Researcher: The target is an HK97 gp10 family phage protein from Paenibacillus, possibly a single domain of it, and the binder is a 65-residue miniprotein.

Target: MSFRNGFKEYAEQMKRMTELVETETPTFVAQMGNRALAKTKKRTPVDQGLLRNGWRLSNVEREGDKWKVTLFNNTEYALYIEYGHRLVIGGKTKGRVKGRFMMTTSCKEVENEMPNHWMRFMRSLWKEAGSLD

Starting design: MAAVTISYSPGGDLDLAVRSSRGSAYFQRRIEDAQRRLEASRRRPSPKQRFLRRFWRVLKAFRRA

Backbone model:
């Protein structure tokens, strides 16, 4: 058994790493989307089952040099609960119900957590790129 | 519909954009507030993000050599 040139092995690991990052970034984006989805569902009141079950995540799509995913809820009710609405009684506005911002807050938390998740994701890809020879 | 688009490329930040529907005039101020909340956390890249951006640029340059 012989050691190969350490520089040559390292250069090949870097090439494989670049390929893995390019091919696996959509997987990372899906992971961030799924984290935001789970957080949003957790923040949605339990007694609002229709609203809670209405949260969806799109497929990951390429847009320019980025990958994107969309967290959404198509129920009209979701807009009112997320962003708040007027309280109308007898045709008159009587006050306002504040928005819950379940989706917005969850996405902000994922953004704050992203650097740590990306570091771990990159570390795992680096190990994969270097696991042979 | 209520929606946020999450976008990312290596070497960048996770980009968040609130999406509005055609019926969103009623919610306009609240949607703008939501977008401001999302943007507030992106003002500076962290040391960790700067390291990852530099690492990615090195990888790309090395592959082309």
């Amino acid at each position: 058994m012989s050691f190969r040139n350490g520089f040559k092995e390292y250069a090949e690991q870097m090439k494989r790493m670049t390929e893995l990052v390019e091919t696996e970034t959509p997987t990372f984006v899906a992971q961030m989307g799924n984290r935001a989805l789970a957080k949003t569902k957790k923040r949605t009141p339990v007694d609002q089952g229709l609203l809670r079950n209405g949260w969806r995540l799109s497929n990951v799509e390429r847009e320019g040099d980025k990958w994107k995913v969309t967290l959404f809820n198509n129920t009209e009710y979701a807009l009112y609960i997320e962003y708040g609405h007027r309280l109308v009684i007898g045709g008159k506005t009587k006050g306002r119900v504040k928005g819950r911002f379940m989706m917005t807050t969850s996405c902000k938390e994922v953004e704050n957590e992203m650097p740590n998740h990306w570091m771990r994701f990159m570390r795992s890809l680096w190990k994969e790129a270097g696991s042979l020879d | 519909m209520a929606a946020v688009t999450i976008s990312y490329s290596p070497g960048g930040d996770l980009d968040l954009a609130v999406r509005s529907s055609r019926g969103s005039a009623y919610f306009q101020r609240r949607i703008e507030d939501a977008q401001r909340r999302l943007e507030a956390s992106r003002r500076r890249p962290s040391p960790k993000q700067r390291f990852l951006r530099r690492f990615w640029r090195v990888l790309k340059a090395f592959r082309r050599a």

How does the binder sit?

Modeller: All the structures and changes in binding here come from computation, not measurement. The binder's first strand pairs with a target strand through backbone hydrogen bonds to W67, V69, L71 and N73. Its second strand lies against target M32, C107, E111 and M114. Its first helix covers target L79, Y80 and Y83, and its second runs along the target helices bearing M14, T18, W118 and M122. In the loop between the binder's helices, R42 forms a salt bridge with target E111.

Researcher: What does the replacement L59A do in the binder's second helix?

Modeller: The variant is predicted to bind worse. Leucine rests against target M14 and M17, with a backbone hydrogen bond to T18. Alanine keeps only M14, and is probably too short to cover this hydrophobic patch.

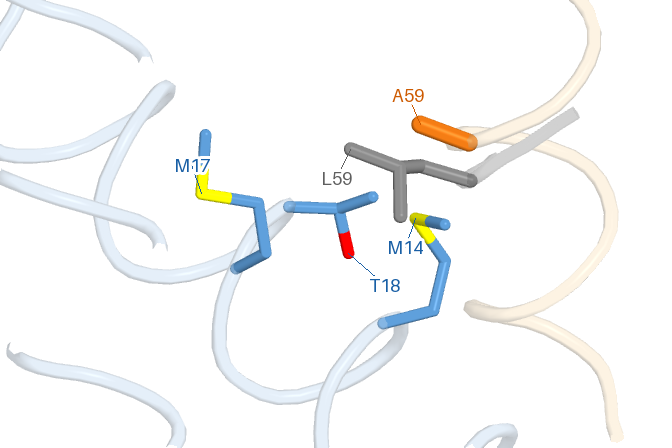
Close-up of L59A by target M14, M17 and T18, with the old side chain gray, the new one orange and target residues blue. Only one of the repeated predictions is pictured each time, with dashes for its possible hydrogen bonds; a bond that most other predictions lack is treated as absent in the text.

Researcher: And S9D, at the end of the first strand?

Modeller: Predicted binding is far worse. Serine and aspartate both touch target K66, but no salt bridge appears, and binder L14 loses target M32. The acid may be unwelcome near target D65, though the contacts don't establish that.

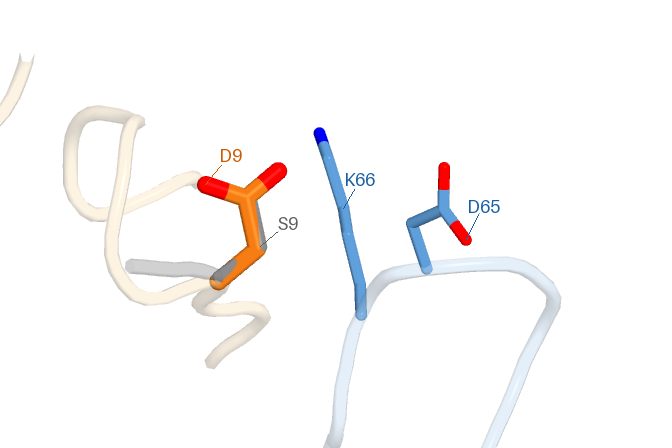
S9D beside target D65 and K66.

Researcher: How does K48Y fare, early in the second helix?

Modeller: It is predicted to bind worse. Lysine lies against target M119 and hydrogen-bonds to N116. Tyrosine keeps the M119 contact but drops the bond, suggesting that a flexible chain with a polar tip suits this spot better than a ring.

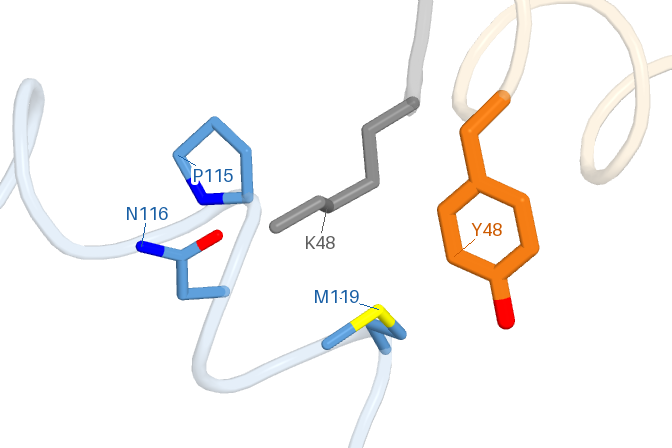
K48Y with target P115, N116 and M119.

Researcher: What about A2R, near the start of the first strand?

Modeller: This variant is predicted to bind far worse, and its position on the target becomes too uncertain to describe. Alanine tucks against target A78 and L79 while its backbone pairs with N73. A long, charged side chain plausibly has no room there.

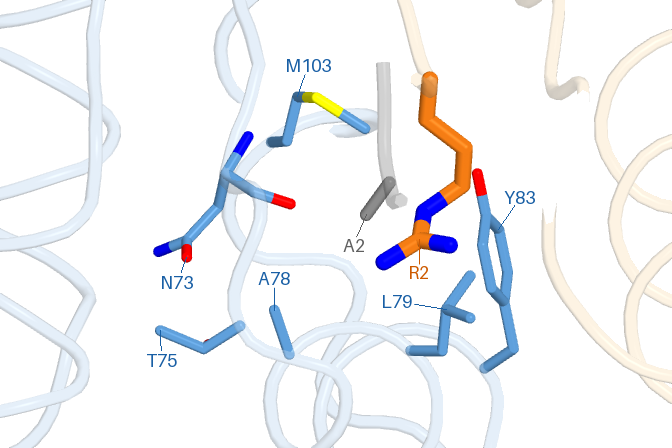
The A2R variant laid onto the earlier design's pose, with target N73, A78, L79 and M103.

Researcher: What happens with L14E in the second strand?

Modeller: The prediction is for far worse binding. Leucine contacts target M32 and M114. Glutamate keeps M114, loses M32 and brings a negative charge close to target E111. Repulsion and lost hydrophobic contact probably both contribute.

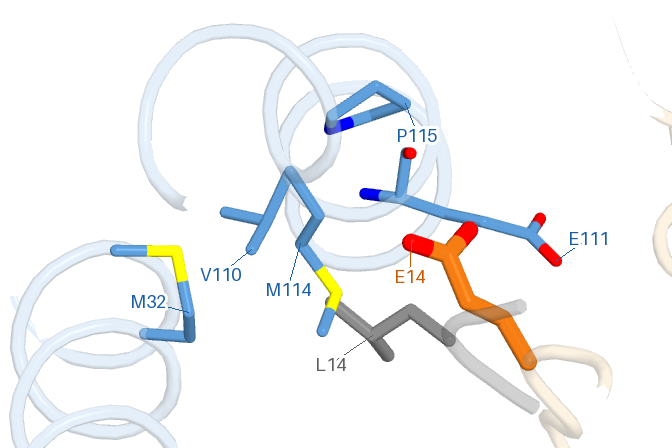
L14E among target M32, E111 and M114.

Researcher: And Y8R, back in the first strand?

Modeller: It is predicted to bind far worse, with no reliable placement on the target. Tyrosine nestles among target F28, M114 and W118, hydrogen-bonding to W118 and, through its backbone, to W67. Arginine would put a charge in that largely nonpolar pocket, which is the likely problem.

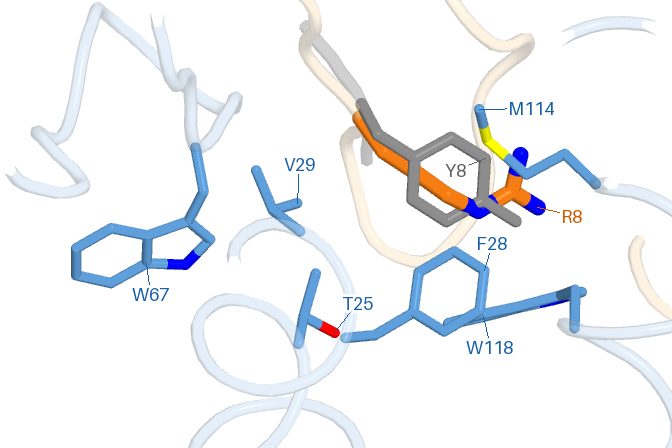
Y8R with target F28, W67, M114 and W118.

Researcher: What does L59T give?

Modeller: A variant predicted to bind worse. Threonine retains leucine's contacts with target M14 and M17 and the backbone bond to T18, while binder F55 loses target W126. Being smaller, more polar and branched next to the backbone, it may fill the patch less well and strain the helix.

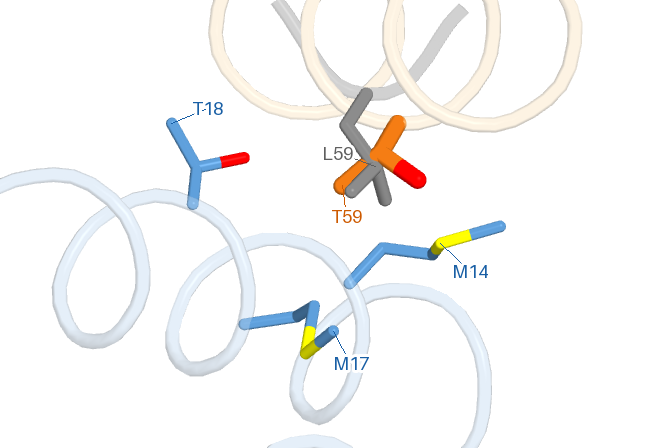
L59T next to target M14, M17 and T18.

Researcher: How about S7W in the first strand?

Modeller: Binding is predicted to be far worse. Serine touches only target K66, whereas tryptophan also reaches K68 and hydrogen-bonds to E63. Meanwhile binder P10 loses target W118, and binder L14 loses M32. The bulky ring may gain surface contacts by unsettling the hydrophobic ones nearby.

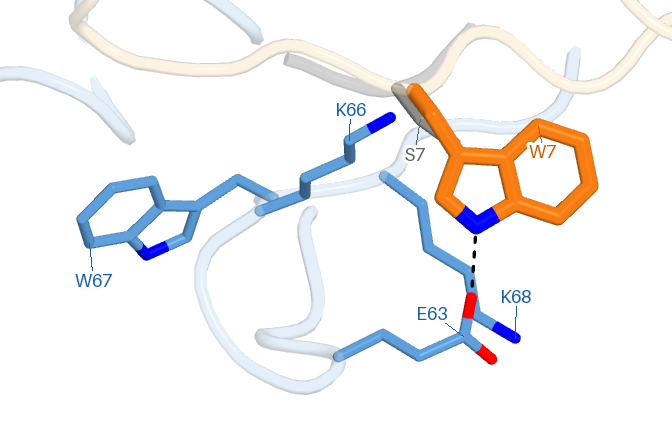
S7W by target E63, K66 and K68.

Researcher: And I6V, one position earlier?

Modeller: That is predicted to bind far worse. The backbone still pairs with target V69, but valine lacks isoleucine's side-chain contact with it, and binder L14 loses target M32. Removing even one carbon can leave a costly gap in a snug interface, as it may here.

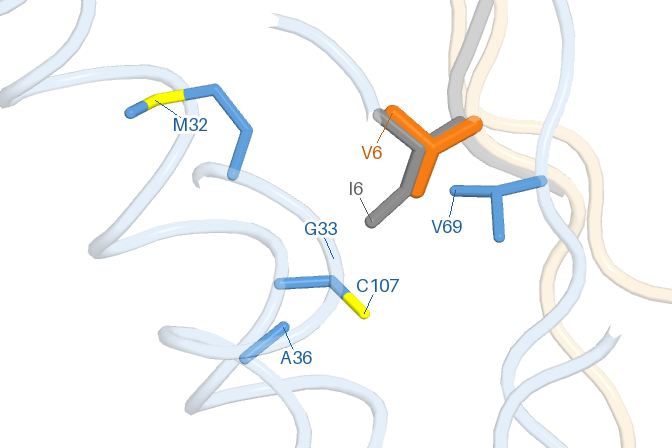
I6V with target M32, A36, V69 and C107.

Researcher: What comes of A3W in the same strand?

Modeller: Far worse predicted binding. Alanine touches target F72, and tryptophan adds T70. However, binder T5 loses its hydrogen bond to T70, and binder A2 loses target A78. The ring seems to crowd its neighbours along the paired strands.

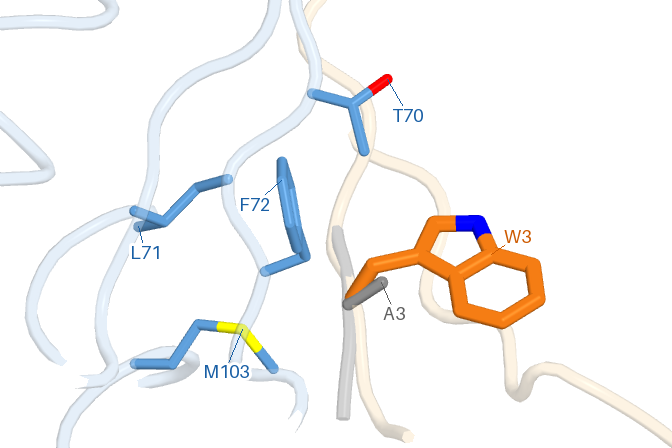
A3W beside target T70 and F72.

Researcher: What about Y8F?

Modeller: The variant is predicted to bind better and becomes the incumbent. Phenylalanine gives up the hydrogen bond to target W118, but keeps the W67 backbone pairing and the contacts with F28, M114 and W118, adding T25 and V29. Binder P10 trades its packing against target T25 and W118 for a backbone hydrogen bond to W118. Without the hydroxyl, the ring probably settles more comfortably into the nonpolar pocket.

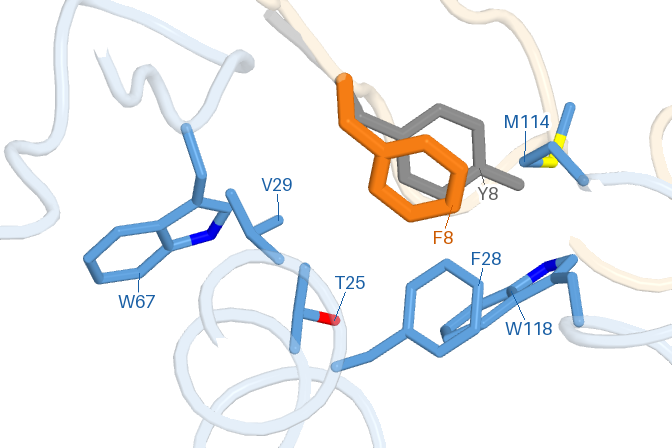
Y8F among target T25, F28, V29, M114 and W118.

Researcher: With F8 carried forward, how does A2I do?

Modeller: It is predicted to bind worse than the incumbent. Isoleucine preserves alanine's contacts with target N73, A78 and L79, and also reaches W55, E82 and M103. Taken with the arginine result, this suggests a cramped site where extra contacts reflect crowding.

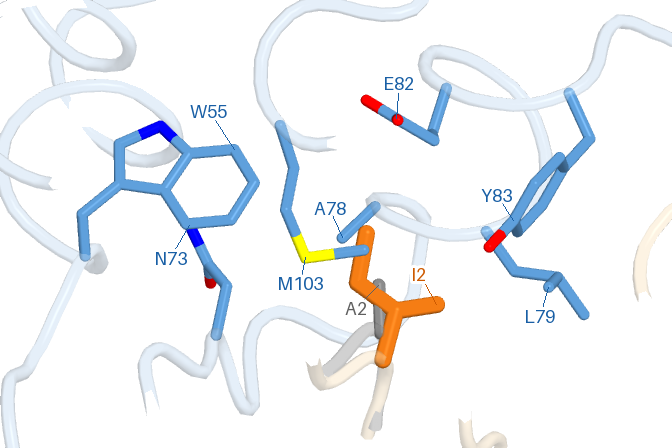
A2I with target W55, A78, L79, E82 and M103.

Researcher: And S24D, in the loop before the first helix?

Modeller: It is predicted to bind about as well, so the incumbent stays. Neither serine nor aspartate makes lasting contact with the target, which probably explains why the charge is tolerated.

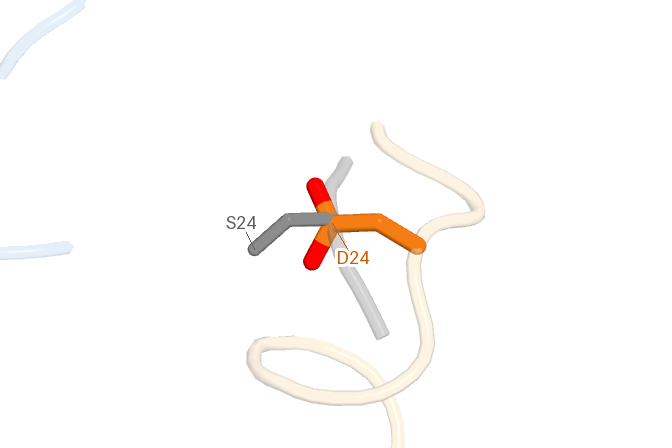
S24D, with no target residue near enough to be drawn.

Researcher: What does L59I do?

Modeller: Predicted binding is worse. Isoleucine touches target M17 and T18 and keeps the backbone bond, but loses M14, as does binder F55. Since alanine and threonine also fall short, leucine's shape seems to matter as well as its hydrophobicity.

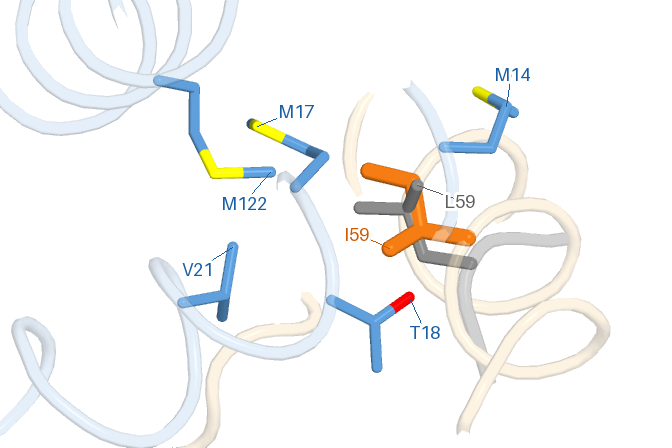
L59I near target M14, M17 and T18.

Researcher: How about its neighbour, V58I?

Modeller: Predicted binding is essentially unchanged, and valine stays. Both side chains only graze target M14, so the extra carbon seems to find little to grip.

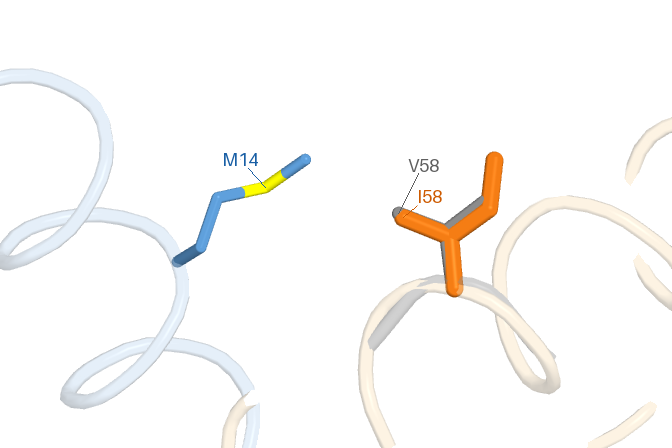
V58I beside target M14.

Researcher: And F27I, in the first helix?

Modeller: This variant is predicted to bind much like the incumbent, and is not kept. Isoleucine lies against target L79 and Y80 just as phenylalanine does, so the patch appears to accept a hydrophobic side chain without a ring.

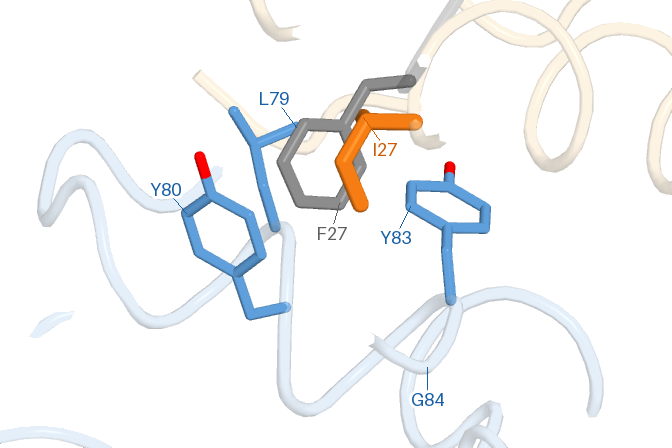
F27I with target L79, Y80 and Y83.

Researcher: What happens with I31V, a turn further along?

Modeller: It is predicted to bind better, and takes over as the incumbent. Valine touches target Y83 as isoleucine does, while binder R30 gains a hydrogen bond to the Y83 backbone. The smaller side chain may let the helix settle closer. That bond also appears with A2I, though, so it is an incomplete explanation.

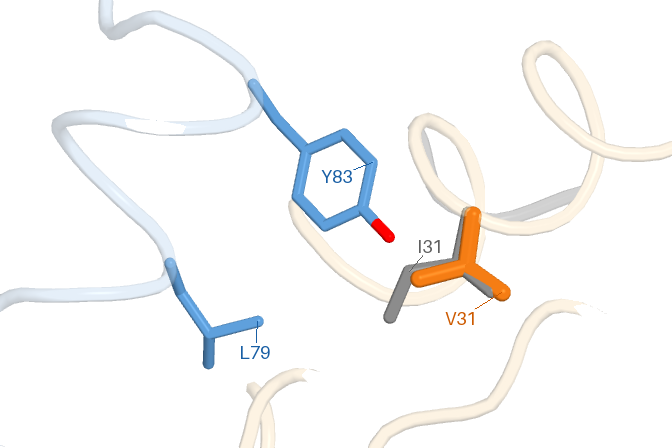
I31V by target L79 and Y83.

Researcher: With F8 and V31 in place, what about V4A in the first strand?

Modeller: The prediction is for worse binding. Alanine keeps valine's backbone pairing with target L71 and its contacts with M103 and C107. Further along, binder I6 loses its packing against target V69, and binder D15 loses its salt bridge with target K66. An underfilled site may let the strands shift.

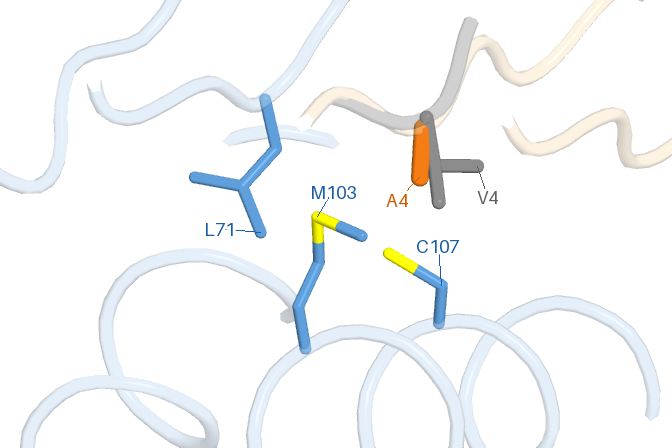
V4A with target L71, M103 and C107.

Researcher: And R42Q, in the loop between the helices?

Modeller: It is predicted to bind far worse. Arginine's salt bridge with target E111 becomes a neutral hydrogen bond. Binder R43 also loses target N112, and binder R30 loses its bond to the target's Y83 backbone. The positive charge probably helps anchor this loop.

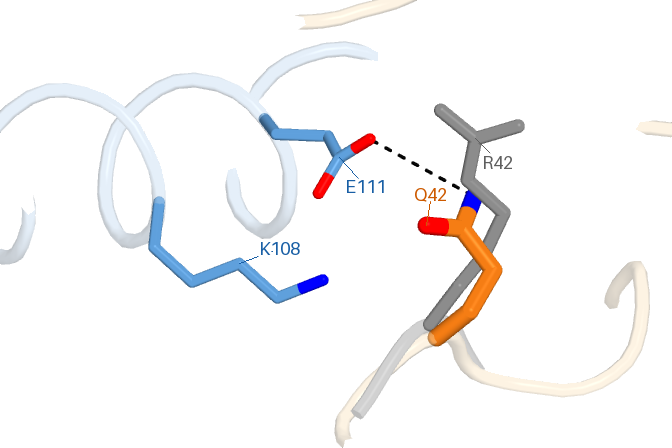
R42Q near target K108 and E111.

Researcher: Which design comes out best overall?

Modeller: The one carrying Y8F and I31V. It is predicted to bind far better than the start, and its modelled interface is confident.

Final design: MAAVTISFSPGGDLDLAVRSSRGSAYFQRRVEDAQRRLEASRRRPSPKQRFLRRFWRVLKAFRRA

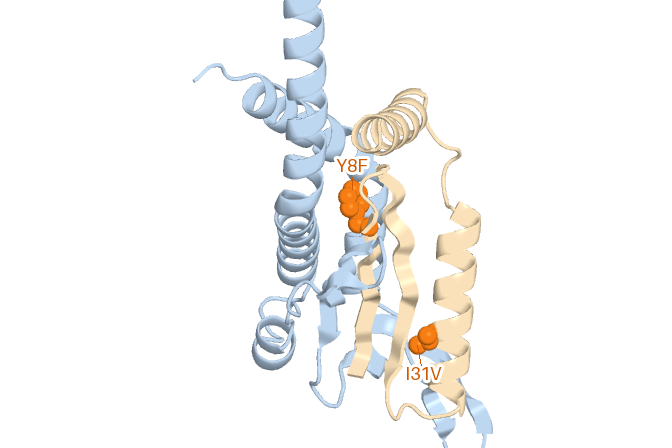
The final complex, with the target pale blue, the binder pale orange and the side chains that differ from the start as orange spheres.

Researcher: So what does this target want from a binder?

Modeller: The predictions favor a strand paired with the target's W67 to N73 stretch, with closely fitted side chains: alanine at binder positions 2 and 3, valine at 4, isoleucine at 6, and serine at 7 and 9. At position 8, phenylalanine best suits the pocket around target F28, M114 and W118.

Elsewhere they favor leucine at binder position 14 against target M114, valine at 31 against Y83, arginine at 42 for E111, lysine at 48 for N116, and leucine at 59 against M14 and M17. Positions 24, 27 and 58 tolerate the replacements tried.

They argue against charge at binder positions 2, 8 and 14, aspartate at 9, added bulk at 2, 3 and 7, trimming 4, 6 or 59, and neutralizing 42. Against this target, a side chain that touches more residues does not necessarily fit better.